The target was the regulatory protein RecX from Denitrobacterium detoxificans.

Target sequence: MNSEGRGRAVSSFDPEPSVPKRRRSRRSNSEAHASGVERPSTPPFDRIIRLCAQRDRSQHELLERLVRAGYTQEESQSAVDRAAACGLVSDSRFAEAYIRSRVSMGKGRVAIERELQRKFGIDPAPFFEDEGASYGLSEDEQTQRAVAFLLKHEPRCKDVWGGAYRKLIAKGYAPSVASRATREWFESRD

Starting minibinder: MPPEPDEEVRKEFLTIEARIIEDLLEEGESPEYIASVAKYLRKALERRASAGFPEEPLEEEEEEEE

Predicted complex (target, then binder):
């Protein structure tokens, strides 16, 4: 229970009132998640450098992490902009490396696009203008990888077709690819 | 001699480092703070050169830095 309400603020008038209150309601740092969390004492740029030492990051991810750590939105955005201006962070560099990494792990295009958008705040559309061909994510290439995935991770349920299909959906393949790959895999077993 | 990163990659990292250090000097930061930043910055840039991503994109479970 580390949440703390700031509803203890009680209004006062200009002459010292005997009105109980609160205390001061420090508006300068009442961030949404700051209940029970002290304002950070280190500069936000120092936090960015430490986060980037763990792995490459997107600008949105850095902003979210700074605000969550207790920095104001304004100082967080300023620090992220500074990191981008000097080249420490780059959404295009991040996205290209991320796509290639996820493809090498057998993820489908749908999952990669969703992750870029939802987790990293990057519009995936520019990276897939060639239908993903530059990353090996054409429909045929995805189908081939999905069949290979099924050969290595065969379903064990009674409904083998449905099980295979659901595994591919979970890996982020679109329904059309998942259907094609399930069919090809199932027929190769016969 | 041990293997070294590509010369061009190393030059890029040094350029980014120099920009950040110059900004900190212009802002009047202490030499001790600047040295600390330089240490972590080199780690970040070396990590970028060898970048692997976690298998899961969810970073919420990373321990907060202390």
């Amino acid at each position: 229970m580390n949440s703390e309400g700031r509803g203890r603020a009680v209004s006062s008038f200009d002459p010292e009132p005997s009105v109980p209150k609160r205390r001061r309601s420090r508006r300068s740092n009442s961030e949404a998640h700051a209940s029970g969390v002290e304002r950070p004492s280190t500069p936000p740029f120092d936090r960015i450098i430490r986060l980037c030492a763990q792995r490459d990051r997107s600008q949105h991810e850095l902003l979210e992490r700074l605000v969550r750590a207790g920095y104001t939105q304004e100082e967080s955005q300023s620090a992220v902009d500074r990191a981008a201006a000097c080249g420490l962070v780059s959404d295009s560099r991040f996205a290209e490396a991320y796509i290639r990494s996820r493809v090498s792990m057998g993820k489908g295009r749908v999952a990669i696009e969703r992750e870029l958008q939802r987790k990293f705040g990057i519009d995936p559309a520019p990276f897939f203008e060639d239908e993903g061909a530059s990353y090996g994510l054409s429909e045929d290439e995805q189908t081939q990888r999905a069949v290979a995935f099924l050969l290595k991770h065969e379903p064990r349920c009674k409904d083998v077709w449905g099980g295979a299909y659901r595994k591919l959906i979970a890996k982020g393949y679109a329904p059309s690819v998942a259907s094609r790959a399930t069919r090809e895999w199932f027929e190769s077993r016969d | 001699m041990p293997p070294e990163p590509d010369e061009e990659v190393r030059k890029e990292f040094l350029t980014i480092e120099a920009r950040i250090i110059e900004d900190l000097l212009e802002e009047g930061e202490s030499p001790e703070y600047i040295a600390s930043v330089a240490k972590y910055l080199r780690k970040a840039l070396e990590r970028r050169a060898s970048a692997g991503f976690p298998e899961e994109p969810l970073e919420e479970e990373e321990e907060e830095e202390e």

All structures and effects described here came from comparing computed models of the complex, and none was measured.

## Trial 1: I20E

In the binder's first helix, I20 rested against the target's F45 and C86. The predicted effect of I20E was negative, and the mutation was dropped. The model could not place the variant with confidence. A carboxylate was probably a poor fit for this nonpolar patch.

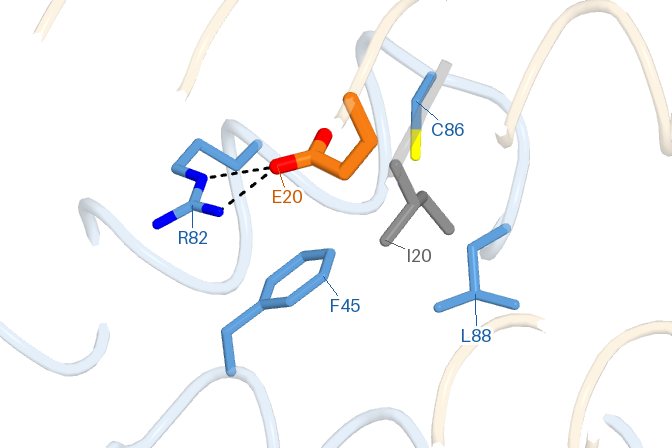
I20E near the target's F45, R82, C86 and L88, with the old side chain gray, the new one orange and target residues blue. Here and below, any dashes link polar atoms that lie close in one sampled model; the discussion ignores those that don't recur across predictions.

## Trial 2: E7P

E7, early in the first helix, had no steady contact with the target. E7P left the predicted stability about unchanged and was not kept. The variant's position was uncertain, but E7 had little interaction to lose.

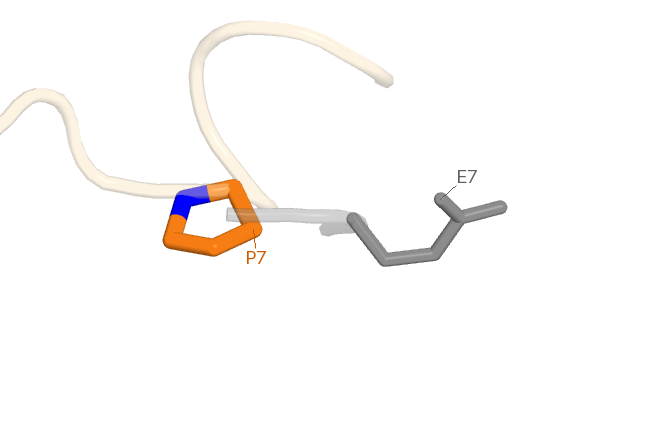
E7P laid onto the earlier pose, with no target residue near enough to draw.

## Trial 3: R48N

R48, in the binder's second helix, lay against the target's R93 despite their like charges. With R48N the design was less likely to bind, by the model, and the starting design stayed. No reliable pose emerged. Arginine's long side chain may have supplied packing that outweighed the repulsion.

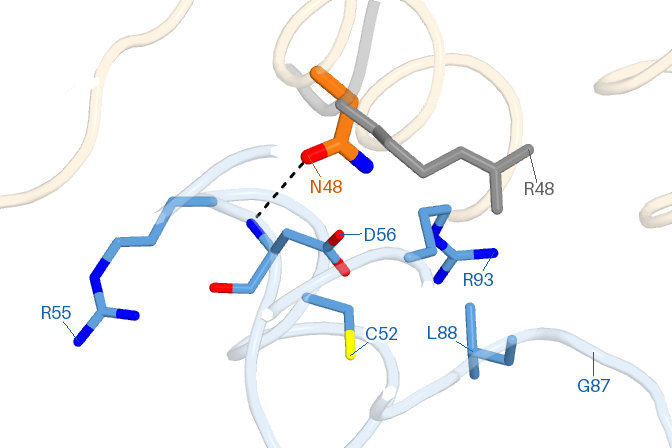
R48N beside the target's C52, R55, D56, G87, L88 and R93.

## Trial 4: E66W

The binder's last residue, E66, made no lasting target contact. E66W had no appreciable predicted effect and was set aside. With the pose unsettled, there was no evidence that the indole ring found a partner.

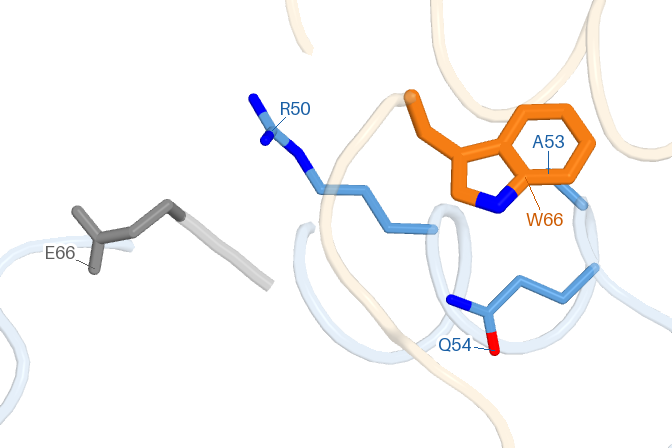
E66W laid onto the earlier pose, near the target's R50, A53 and Q54.

## Trial 5: G52M

G52 sat in the loop after the binder's second helix, with no consistent target contact. G52M was predicted to stabilize the complex, and the variant became the current lead. The binder shifted, and M52 only grazed the target's R55. So light a contact explained little, though replacing glycine may have restrained the loop.

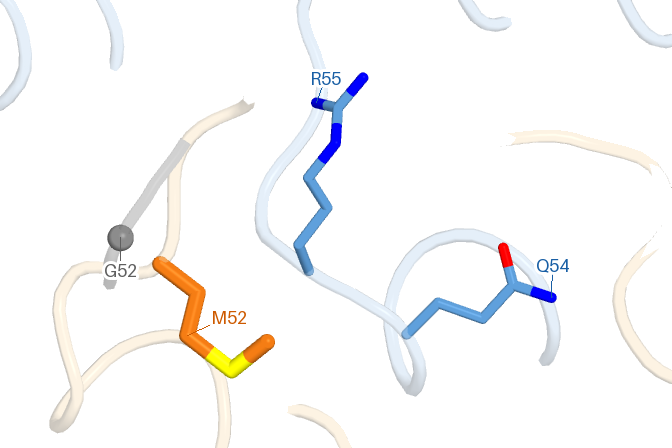
G52M near the target's Q54 and R55, with the old binder laid onto the new pose.

## Trial 6: V37Q

In the second helix, V37 just brushed the target's I49. The predicted effect of V37Q was strongly positive, and it was carried forward. The binder moved so that Q37 lay against the target's D46, while the binder's L41 lost contact with I49. A longer, polar side chain plausibly suited this charged part of the target helix, although the new pose may also have contributed.

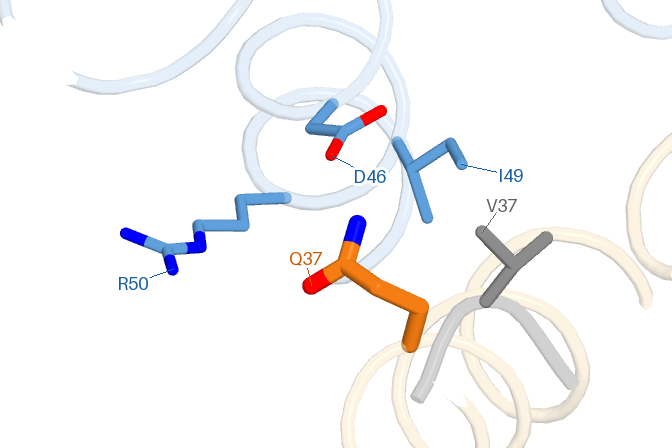
V37Q with the target's D46, I49 and R50.

## Trial 7: E29H

E29, in the loop between the binder's first two helices, had no steady partner on the target. E29H was predicted to destabilize the complex and was discarded. H29 found no partner either, though the pose changed and the binder's L41 returned to the target's I49. These contacts did not explain the loss.

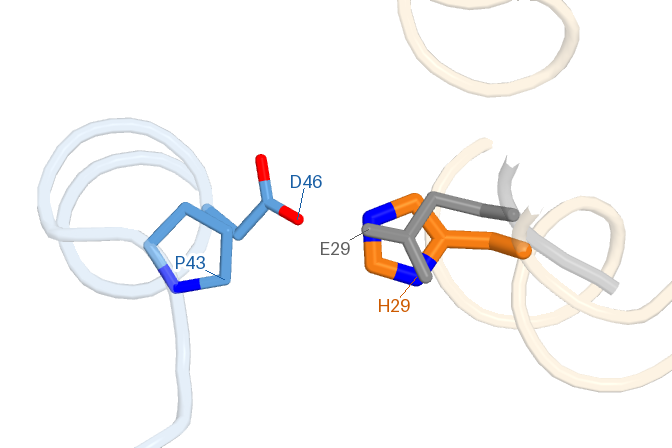
E29H near the target's P43 and D46.

## Trial 8: E27S

E27, in the first helix, made only marginal contact with the target's R82. By the model, E27S made the design much less likely to bind, so the current lead stood. S27 was similarly at the edge of R82, and the binder shifted. Serine may have been too short for the polar groups nearby, but the contacts did not account for so large an effect.

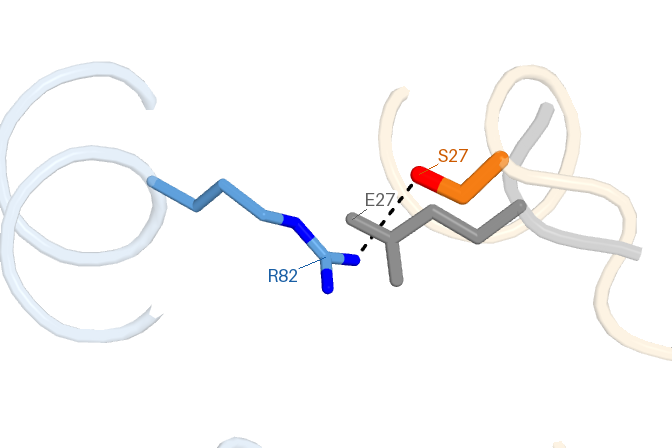
E27S near the target's R82, with the old binder laid onto the new pose.

## Trial 9: R48F

In the current lead, R48 hydrogen-bonded to the backbone of the target's G87 as well as leaning on R93. R48F had a strongly negative predicted effect and was rejected. The model gave no dependable placement. A phenyl ring offered bulk but no hydrogen-bond donor, which probably mattered here.

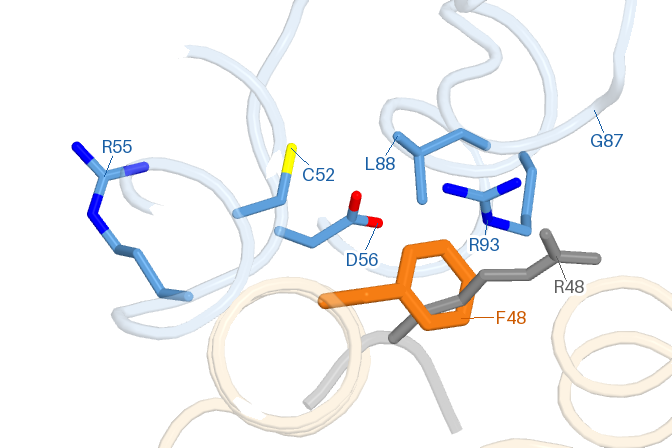
R48F laid onto the earlier pose, among the target's C52, R55, D56, G87, L88 and R93.

## Trial 10: D23I and L24M

These two mutations were neighbors in the first helix. D23 lay against the target's R82 and formed a salt bridge with it, while L24 scarcely reached the target's D46. Together, D23I and L24M made the design more likely to bind, by the model, and both entered the current lead.

In the shifted pose, I23 packed against the target's F45, R82 and C86, and M24 against F45 and I49. The binder's E26 took over the salt bridge to R82. Its Q37 left the target's D46 to hydrogen-bond with R50, and its E29 came near the like-charged D46. Fuller coverage of the nonpolar patch was a likely reason for the gain, but neither mutation could be credited alone.

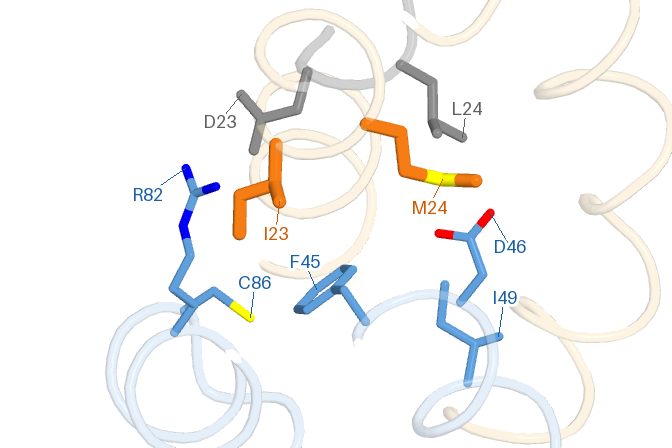
D23I and L24M with the target's F45, D46, I49, R82 and C86.

## Trial 11: R48E

R48 now packed against the target's L88 and R93, hydrogen-bonded to the G87 backbone, and used its own backbone to bond with R93. The charge reversal R48E was predicted to destabilize the complex greatly and was not adopted. The variant could not be positioned reliably. Any attraction to R93 apparently failed to replace arginine's packing and hydrogen bonding.

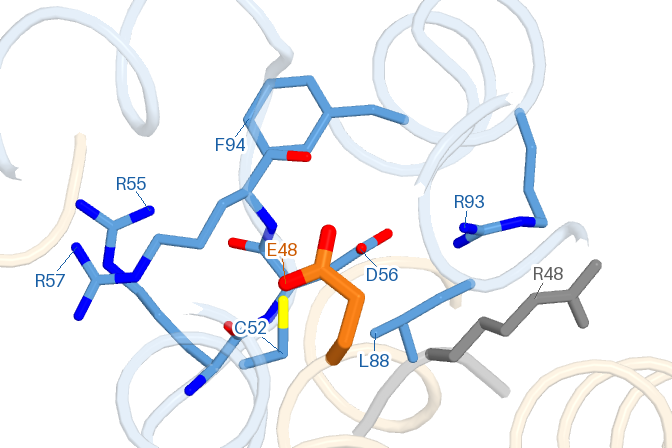
R48E laid onto the earlier pose, near the target's D56, L88 and R93.

## Trial 12: R48D

R48D put a shorter acid in place of the same arginine, which touched the target's G87, L88 and R93. The predicted effect was strongly negative, leaving the current lead unchanged. D48 had no stable target contact. The binder moved, its E56 gaining a salt bridge to the target's K119 and its R19 losing a hydrogen bond to the C86 backbone. Aspartate probably lacked both the reach and the donor groups for this site.

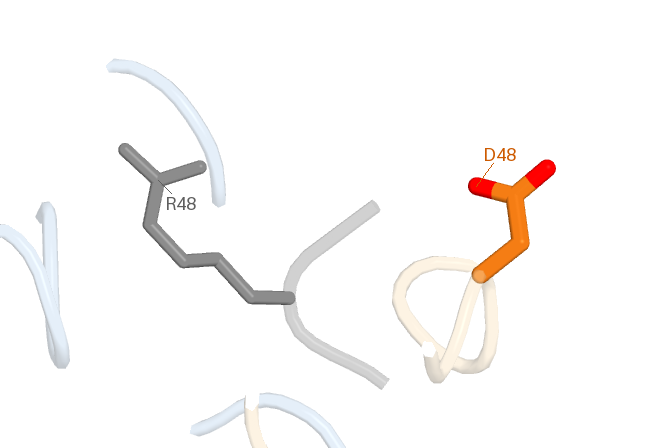
R48D with the old binder laid onto the new pose and no target residue near enough to draw.

## Trial 13: R48K

R48K kept the positive charge of the residue facing the target's G87, L88 and R93. The model rated this variant far less likely to bind, and it was dropped. K48 still lay against R93, but the hydrogen bonds and L88 contact were gone. The shifted binder brought its I20 onto the target's I49 and its E61 into a salt bridge with R55, without making up the loss. Arginine's flat guanidinium group seemed to matter beyond its charge.

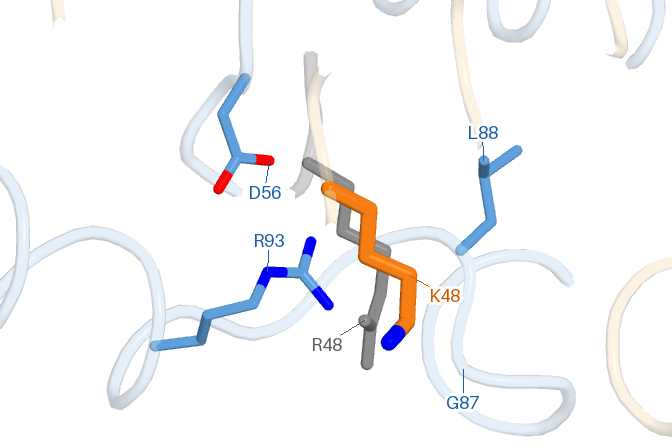
R48K with the target's D56, G87, L88 and R93.

## Trial 14: E27Q

In the current lead, the binder's E27 formed a salt bridge with the target's R82. E27Q was predicted to stabilize the complex and was retained. Q27 packed against the target's P43 and hydrogen-bonded to D46. As the pose adjusted, the binder's I20 gained the target's I49 and its M24 lost F45. Unlike serine, glutamine preserved the side chain's length, and its neutral amide could approach D46 while the binder's E26 still paired with R82. That combination may explain the gain.

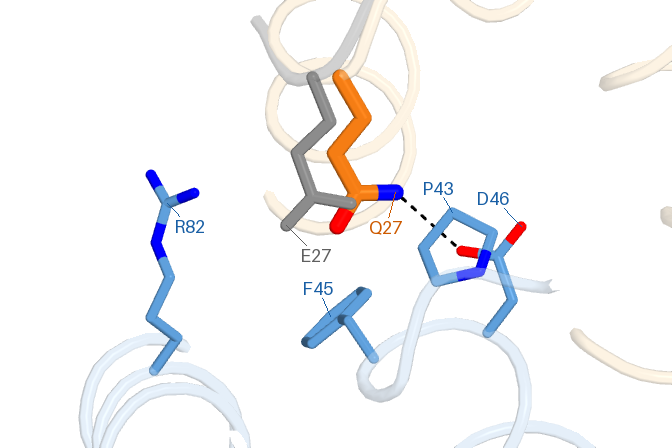
E27Q with the target's P43, F45, D46 and R82.

## Trial 15: R48E

R48E was tried again with Q27 in place, where R48 still engaged the target's G87, L88 and R93. Once more the predicted effect was strongly negative, and arginine stayed. No trustworthy pose was found, suggesting that the first helix could not compensate for losing those contacts.

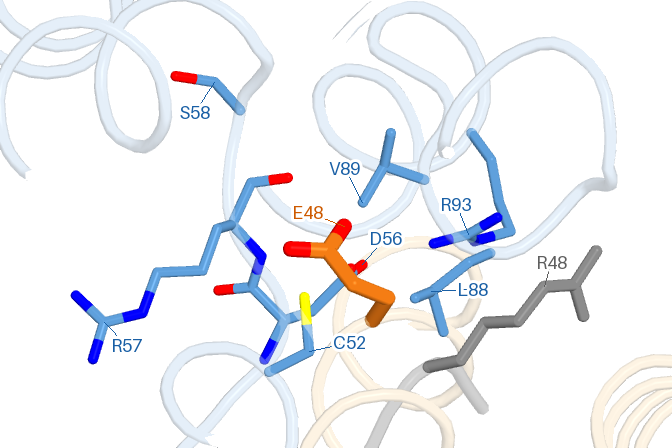
R48E laid onto the earlier pose, near the target's D56, R57, L88 and R93.

## Trial 16: E65K

E65, in the binder's acidic tail, had no persistent target contact. E65K left the design about as likely to bind, by the model, and was not carried forward. The pose shifted, but K65 also stayed free of the target, so the charge here probably mattered little.

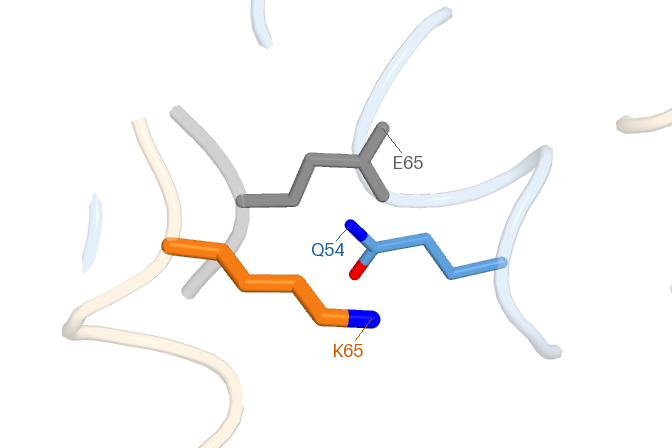
E65K near the target's Q54.

## Trial 17: I23S and R48K

I23S replaced a side chain covering the target's F45, R82 and C86, and R48K replaced the one engaging G87, L88 and R93. The pair was predicted to destabilize the complex severely, and neither was kept.

S23 only hydrogen-bonded to R82. K48 retained the G87 bond and R93 packing, but lost L88 and the backbone bond to R93. Among other rearrangements, the binder's E26 lost its salt bridge to R82 and its M24 regained F45. Reduced packing at both sites was a plausible cause. R48K alone had been very unfavorable in an earlier lead, so the share due to I23S remained unknown.

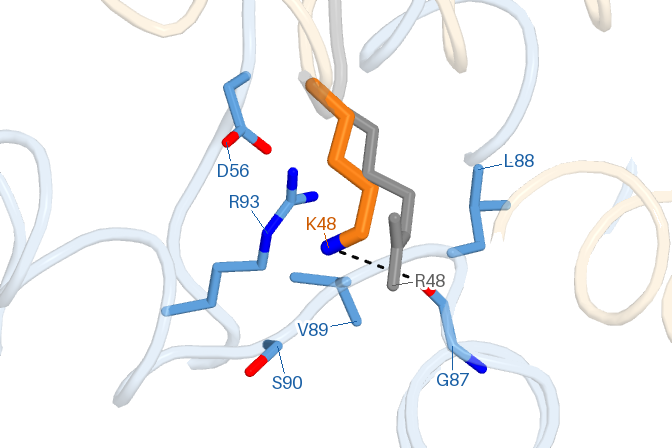
R48K with the target's D56, G87, L88, V89, S90 and R93.

## What the predictions favor

The best design came from trial 14 and carried D23I, L24M, E27Q, V37Q and G52M. By the model, it was far more likely to bind than the starting design, and its interface was confidently predicted.

Final sequence: MPPEPDEEVRKEFLTIEARIIEIMLEQGESPEYIASQAKYLRKALERRASAMFPEEPLEEEEEEEE

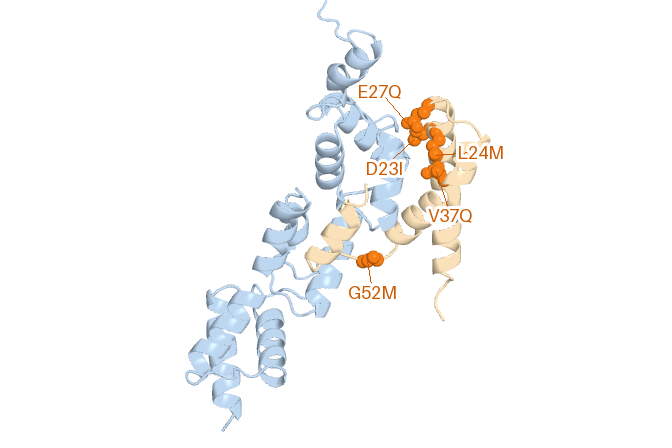
The final complex, with the target pale blue, the binder pale orange and side chains that differ from the start as orange spheres.

The predictions favored nonpolar side chains at binder positions 20, 23 and 24, covering the target's F45, I49, C86 and L88, with E26 beside them to pair with R82. At the polar border they favored long, neutral amides: Q27 toward the target's P43 and D46, and Q37 toward R50. Arginine was preferred at binder position 48, where it met G87, L88 and R93. Methionine was preferred to glycine at position 52, although it had no firm contact in the final model.

Other contacts were present but untested. The binder's I16 and R19 met the target's G87 and C86, and its Y40, K43, A44 and R47 gathered around A53. Its F53 lay against the target's F94, A97, Y98 and S101, and its P54 against R55 and F120.

The predictions argued against an acid at binder position 20, serine at 27, histidine at 29 and every tested replacement of R48, even lysine. Mutations at positions 7, 65 and 66, which had no steady target contact, offered no predicted gain.